Designing a minibinder against a BrnT family toxin

The target is a BrnT family toxin from the Microgenomates group, possibly a single domain of it.

Target sequence: MGLSGKLVWDEWNKKHIKKHQVTVAEVEEVYNSKVITKQSYLGRTIILGRAKNGRLLTIIVSTEKQKQPYTVSARDMSKKERRYYYEQTQTHKTI

The site combines strand residues, including Ser40, Tyr41, Arg44, Ile60, Ser73 and Arg75, with helical Trp12, His16, His20, Lys79 and Lys80 and loop residues such as Leu42 and Glu64. The binder has 86 residues in four helices.

Starting binder: QSQDERNERIKKRILKFVRKIFGANGPIAAALFSEPIQEFLNDGEPVNFLMFDLRKIAAGVSPELLAQFEKFRPELKKFIKKLASQ

Structure prediction before any mutation:
Amino acid sequence: MGLSGKLVWDEWNKKHIKKHQVTVAEVEEVYNSKVITKQSYLGRTIILGRAKNGRLLTIIVSTEKQKQPYTVSARDMSKKERRYYYEQTQTHKTI
Amino acid sequence: QSQDERNERIKKRILKFVRKIFGANGPIAAALFSEPIQEFLNDGEPVNFLMFDLRKIAAGVSPELLAQFEKFRPELKKFIKKLASQ
């Protein structure tokens, strides 16, 4: 199972990410870049990536209800997520 | 940084309560509920969304764990809501 496909947006998830000051454009930019993925509870996938301006985002998607990935949420990475991201992308450095 | 520290402290208190109320199933419930609770605190989603996820997880384990979850759902929800609002 891959995470290829177009992100699904509705009025709810657009509003939800807005409370984290994250735009649809930022999520789309990160989603279509080189990212780290991790499987999560209830079949969700956690996507960790860096926007061109350097912002580190966590994007959570689900394909539980539909073939295309529904955007459950998007927000700035937590400290633990940033540490994991750097370990996976730099492989030889500790944050 | 204080937000990460606050969320970690709250998560630990919630999981301690989970371990208490689920008795013999406490350790497994706390382990399985850890990630959903962490995401709830990181994301700030409505508590009802968390409760639906926890129910689905319990149902995926056993009818016994699901029944225990339903028995303690009101207490667990109230405790989580109280802690998250502080």
């Amino acid at each position: 199972m891959g995470l290829s496909g177009k992100l699904v947006w509705d009025e709810w998830n657009k509003k939800h990410i807005k409370k984290h000051q994250v735009t649809v454009a930022e999520v789309e930019e990160v989603y279509n870049s080189k990212v780290i993925t991790k499987q999560s509870y209830l079949g969700r996938t956690i996507i960790l990536g860096r926007a061109k301006n350097g912002r580190l985002l966590t994007i959570i998607v689900s394909t539980e209800k539909q073939k295309q990935p529904y955007t459950v949420s998007a927000r700035d990475m937590s400290k633990k997520e940033r540490r994991y991201y750097y370990e996976q992308t730099q492989t030889h450095k500790t944050i | 940084q204080s937000q990460d520290e606050r969320n970690e402290r709250i998560k630990k208190r919630i999981l301690k309560f989970v371990r208490k109320i689920f008795g013999a199933n406490g350790p497994i419930a706390a382990a399985l509920f850890s990630e959903p609770i962490q995401e709830f605190l990181n994301d700030g989603e409505p508590v009802n969304f968390l409760m639906f996820d926890l129910r689905k997880i319990a149902a995926g384990v056993s009818p016994e764990l699901l029944a225990q979850f339903e028995k303690f759902r009101p207490e667990l929800k109230k405790f989580i809501k109280k802690l998250a609002s502080q």

All structures and binding changes here are computed predictions, not measurements. Each variant mutates the baseline, the best binder so far, and replaces it only if it fares better.

The first variant is Glu8Lys/Pro36Asn/Gln38Asn/Glu39Gln. Binder Glu8 pairs with target Lys80, which Gln38 grazes; Pro36 and Glu39 rest on target Tyr41, and Glu39 also pairs with Arg75. Predicted binding suffers badly. No reliable pose emerges, but removing two salt bridges and placing lysine near lysine are plausible causes.

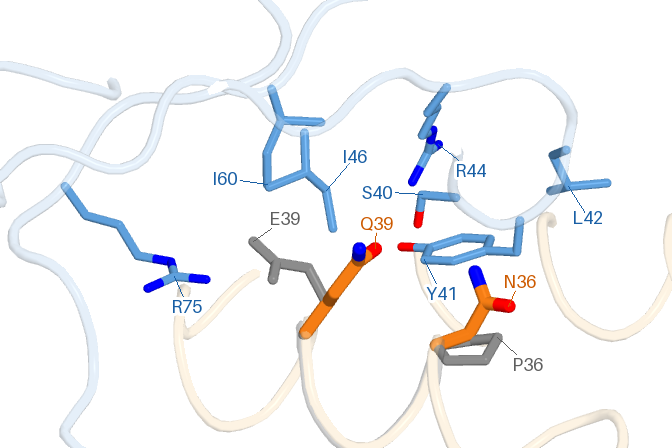
Glu39Gln and Pro36Asn, laid onto the earlier pose near target Tyr41 and Arg75, with old side chains gray, new ones orange and target residues blue. Each close-up shows one of several predicted models, with close polar atoms joined by dashes; the discussion ignores those that don't recur across predictions.

In Ile28Glu/Glu35Gln/Gln38Asp/Ser85Ala, the main contact at stake is binder Glu35, which hydrogen-bonds to target Ser40 and lies against Tyr41. Gln38 only grazes the target, and Ile28 and Ser85 have no steady contact. This binder is likely tighter in the model, and becomes the baseline. Gln35 stays on Tyr41, while binder Glu39 takes over Ser40 and switches from Arg75 to Arg44, away from the target's acidic Glu81. That rearrangement may help, though no single mutation can be credited.

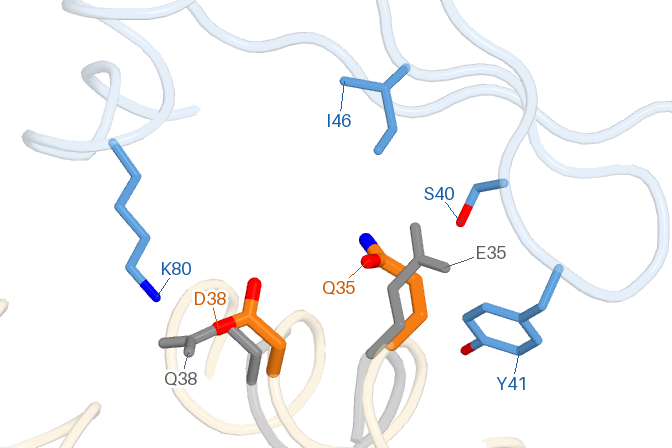
Glu35Gln and Gln38Asp with target Ser40, Tyr41 and Lys80.

Glu8Asp/Glu39Val alters the binder's partner for target Lys80 and its link to Ser40, Tyr41 and Arg44. Swap these in and the predicted binder ends up much weaker. Asp8 keeps its salt bridge, but Val39 retains only Tyr41, and binder Glu45 also loses Arg44. Valine offers neither charge nor a side-chain hydrogen bond, making it the likelier culprit.

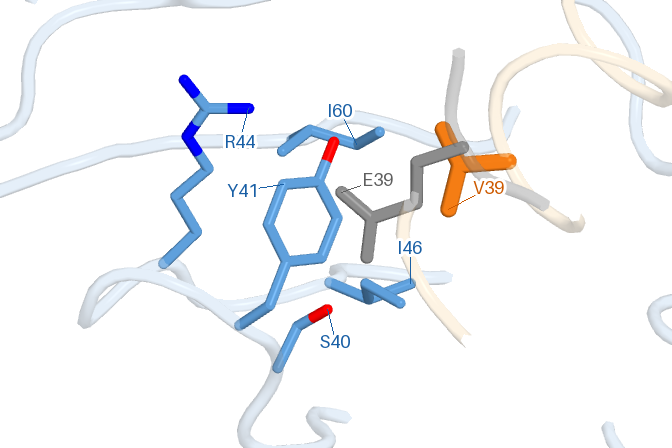
Glu39Val with target Ser40, Tyr41 and Arg44.

Asp4Thr/Pro36Tyr/Glu39Lys/Asp53Tyr changes binder Asp4, which touches target Ser78 and hydrogen-bonds to the Lys79 backbone, and three residues contacting target Tyr41, two of them also paired with Arg44. The binder bearing these is predicted to stick far worse than the baseline. Its placement is uncertain; charge reversal beside Arg44 and crowding by two tyrosines could both contribute.

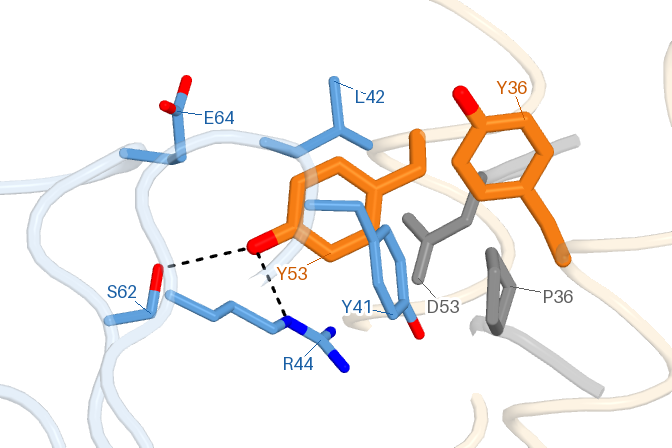
Asp53Tyr and Pro36Tyr with target Tyr41, Leu42 and Arg44.

Next is Lys11Met/Gln35Met/Glu39Asp/Gly44Pro. Binder Lys11 lies near target Lys80, Gln35 on Tyr41, Glu39 at Ser40 and Arg44, and Gly44 just reaches His16. After these mutations, predicted affinity is far lower, with no dependable pose. Aspartate may be too short for the Glu39 contacts, and proline may strain a loop that glycine leaves flexible.

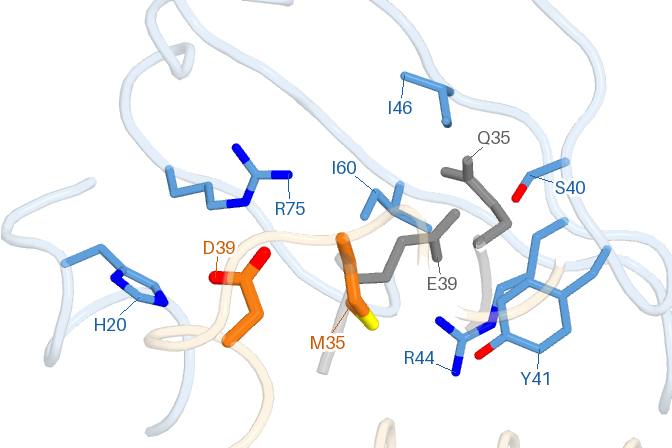
Glu39Asp and Gln35Met, laid onto the earlier pose near target Ser40, Tyr41 and Arg44.

Glu8Gln/Lys56Arg changes the binder's salt-bridge partners for target Lys80 and Glu64; Lys56 also leans on target Leu42. With both in place, the modelled target is engaged far worse. Arg56 preserves both contacts, whereas Gln8 lets go, and binder Asp43 loses its salt bridge to target Arg75. The lost charge pairs may matter, but do not clearly explain so large a drop.

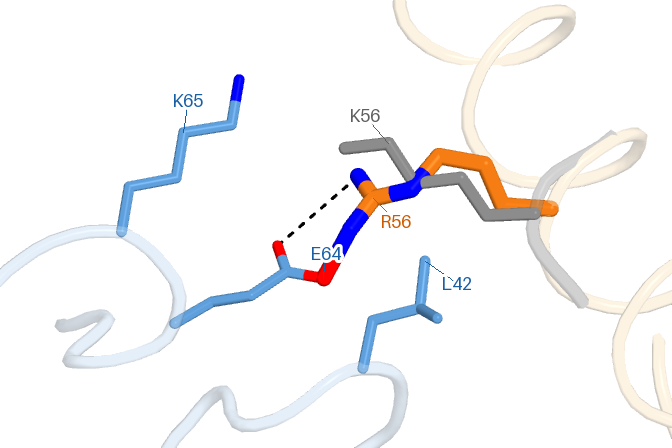
Lys56Arg with target Leu42, Glu64 and Lys65.

Gln35Glu/Lys56Asp puts acids where the binder meets target Tyr41 and the Leu42/Glu64 patch. Computed binding suffers greatly. Asp56 keeps Leu42 but cannot pair with Glu64. Glu35 reclaims target Ser40, and binder Glu39 returns from Arg44 to Arg75, suggesting that the two glutamates compete for Ser40. Either mutation could be costly.

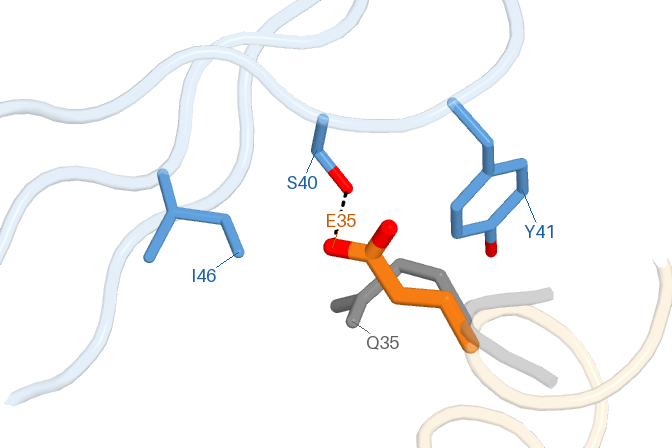
Gln35Glu with target Ser40, Tyr41 and Ile46.

In Asp43Glu/Asp53Asn, binder Asp43 starts out against target His16, His20, Ser73 and Arg75. Asp53 contacts target Tyr41 and Leu42 and pairs with Arg44, but lies near acidic Glu64. The model rates this binder likely tighter, and it becomes the baseline. The longer Glu43 keeps the Arg75 salt bridge, adds packing on Ile60 and Arg75, and hydrogen-bonds to Ser73. Asn53 keeps Tyr41 and Leu42, shedding both the Arg44 pairing and the repulsion from Glu64. Either could explain the gain, which comes even though binder Glu8 loses its salt bridge to Lys80.

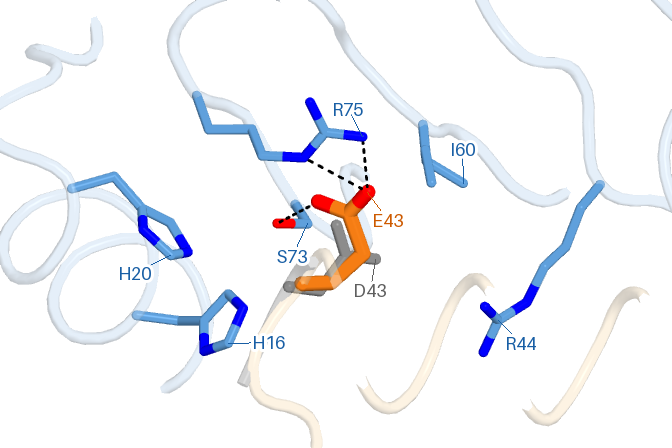
Asp43Glu with target His16, His20, Ile60, Ser73 and Arg75.

Pro36Asn/Pro46Thr replaces binder prolines that rest on target Tyr41 and Trp12, respectively. Swap them out and the result is a much weaker predicted binder, without a trustworthy pose. Proline rings sit well against aromatic faces and restrain the backbone, so both packing and shape may be lost.

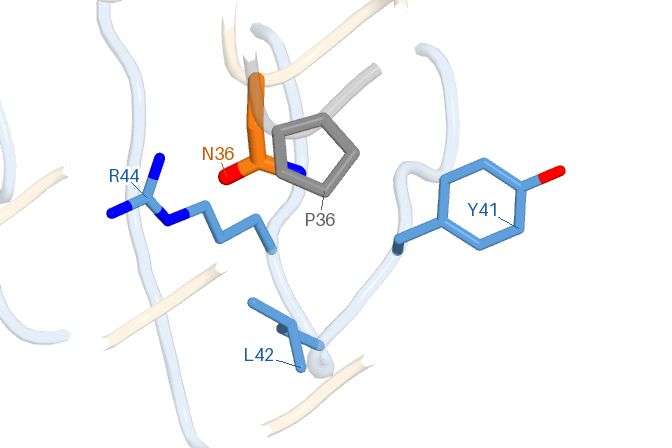
Pro36Asn with target Tyr41, Leu42 and Arg44.

Asp4Asn/Glu8Met/Pro36Lys/Ile57Leu alters the binder's contacts with target Ser78 and Lys79, Lys80 (now only faint), Tyr41 and Leu42, in that order. The binder bearing them is expected to stick far worse. It has no settled placement; losing Pro36 is one suspect among four.

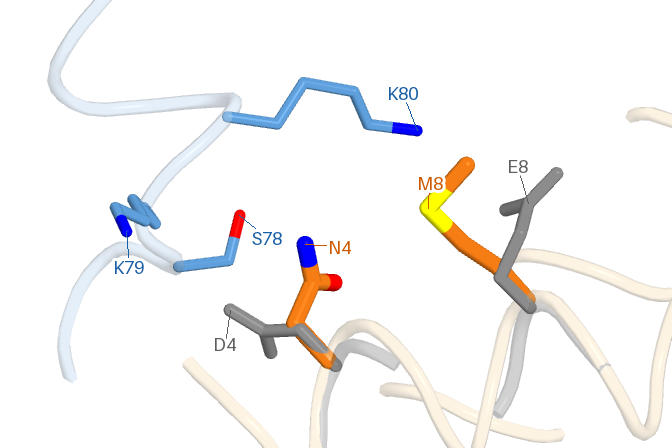
Asp4Asn and Glu8Met, laid onto the earlier pose near target Ser78, Lys79 and Lys80.

Glu39Ala/Glu45Met/Phe49Trp/Ile57Ala replaces both binder acids paired with target Arg44, along with Phe49 on target Trp12 and Ile57 on Leu42. After these changes, computed affinity is much lower, and the pose is unresolved. Leaving Arg44 without its partners probably hurts, as may resizing two hydrophobic contacts.

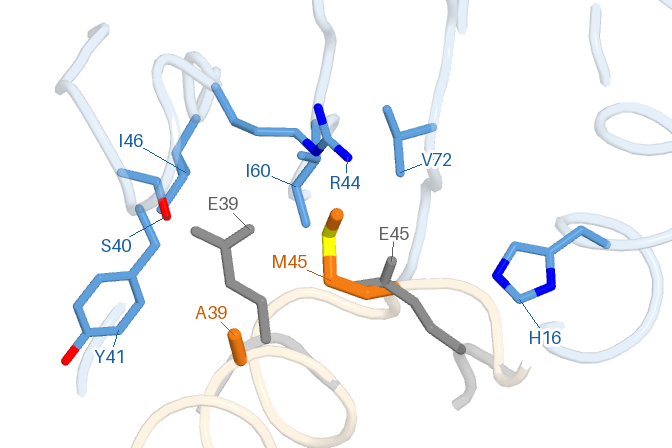
Glu39Ala and Glu45Met with target Ser40, Tyr41 and Arg44.

Glu43Asn/Glu45Ile neutralizes the binder residues paired with target Arg75 and Arg44. With these in place, the target is predicted to be engaged worse than by the baseline. Asn43 keeps the backbone hydrogen bonds to His16 and His20 and hydrogen-bonds to Arg75, but loses Ile60 and the hydrogen bond to Ser73. Ile45 merely brushes target His16 and Val72. These contacts apparently cannot replace two salt bridges.

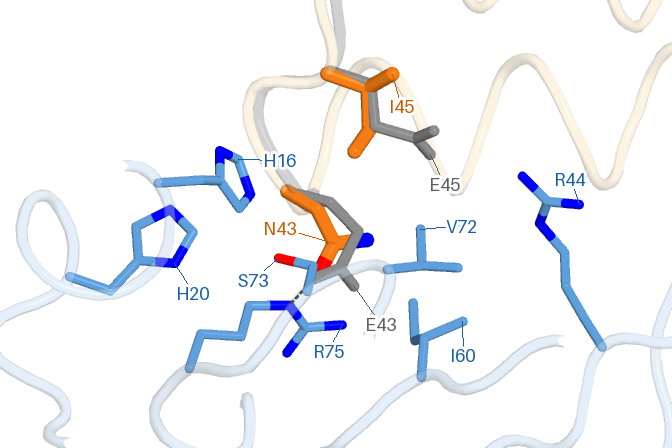
Glu43Asn and Glu45Ile with target His16, Arg44, Val72, Ser73 and Arg75.

Asp4Trp/Asn42Trp enlarges the binder residue at target Ser78 and Lys79 and another that just reaches Arg75. Predicted binding suffers severely. With no credible pose the cause is unclear, though these polar edges may not accommodate tryptophan.

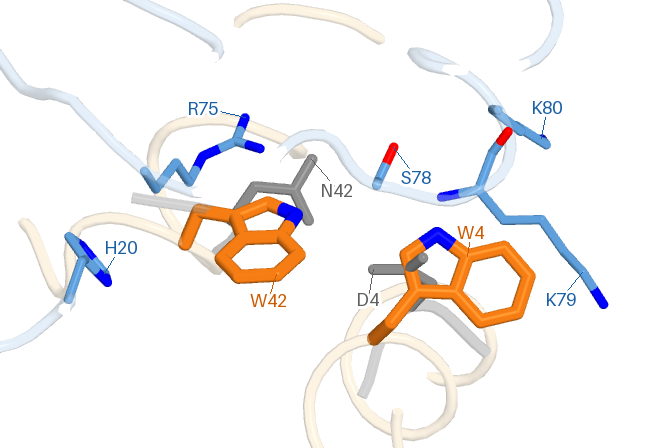
Asp4Trp and Asn42Trp with target Arg75, Ser78 and Lys79.

Asp4Asn/Glu8Ala/Gln35Arg/Asn42Val changes the binder's contacts with target Lys79 and Tyr41, plus faint ones with Lys80 and Arg75. The modelled binder is likely much looser. Asn4 and Ala8 have no steady contact, Val42 still skims Arg75, and Arg35 lies on Ser40 and Tyr41. Binder Glu39 loses target Ile60, and Glu43 its backbone bond to His20. Losing the Asp4 contact and adding positive charge near a basic site may outweigh some new packing elsewhere.

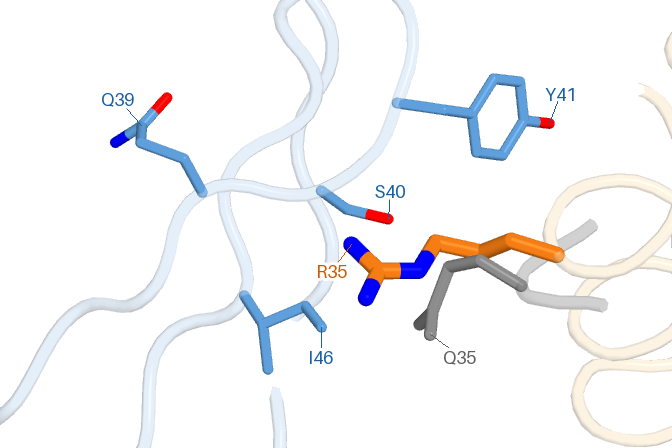
Gln35Arg with target Gln39, Ser40 and Tyr41.

Asp4Glu/Glu39Phe/Gly44Phe/Asn53Val replaces binder residues that hydrogen-bond to target Lys79, Ser40 and Tyr41, and the glycine skirting His16 and Lys19. Swap these in and the predicted binder ends up far weaker, with no reliable pose. Bulky or nonpolar side chains probably cannot satisfy the polar partners left behind.

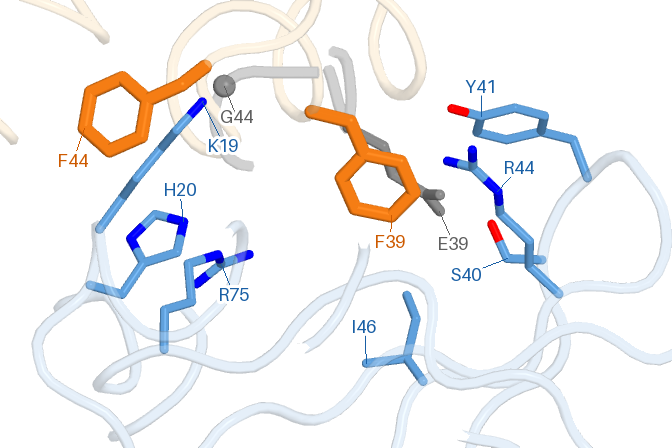
Glu39Phe and Gly44Phe with target Lys19, His20, Ser40, Tyr41 and Arg44.

Glu39Val/Lys56Phe replaces the binder's charged partners for target Arg44 and Glu64, which also touch Tyr41 and Leu42, respectively. The binder bearing both is predicted to stick much worse. Its pose is uncertain, but neither new side chain can form a salt bridge, a plausible reason for the loss.

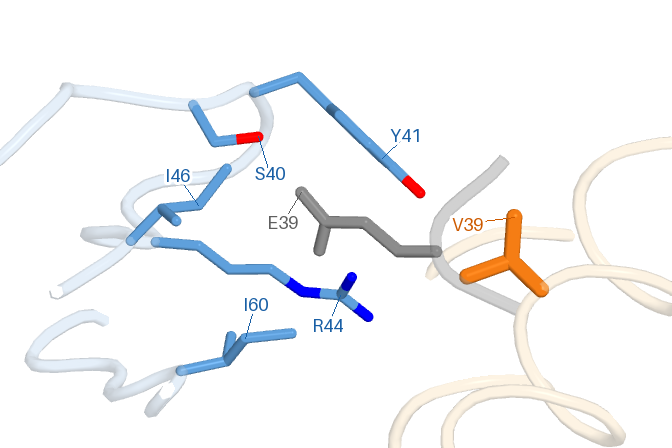
Glu39Val with target Ser40, Tyr41 and Arg44.

The best design overall carries Ile28Glu/Glu35Gln/Gln38Asp/Asp43Glu/Asp53Asn/Ser85Ala. It is predicted to bind better than the start, with a confidently modelled interface.

Final binder: QSQDERNERIKKRILKFVRKIFGANGPEAAALFSQPIDEFLNEGEPVNFLMFNLRKIAAGVSPELLAQFEKFRPELKKFIKKLAAQ

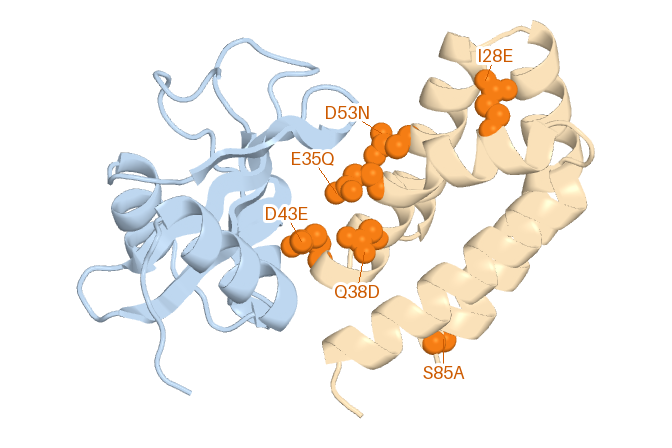
The final complex, with the target pale blue, the binder pale orange and side chains that differ from the start as orange spheres.

The predictions favor a binder that meets this target's arginines with glutamates: Glu39 for target Ser40 and Arg44, Glu45 for Arg44, and Glu43 for Ser73 and Arg75, with its backbone holding His16 and His20. Around these, binder Pro36 rests on target Tyr41, Pro46 and Phe49 on Trp12, and Ile57 on Leu42. Neutral amides at binder positions 35 and 53 suit Tyr41, while Lys56 answers target Glu64 and Asp4 holds the Lys79 backbone. The salt bridge from binder Glu8 appears dispensable.

The predictions argue against replacing Glu39, even with aspartate, and against removing Pro36, Asp4 or Lys56, placing acids near target Glu64, or trading charged contacts for hydrophobic bulk. Every variant changes several residues together, so these preferences are inferences from combinations.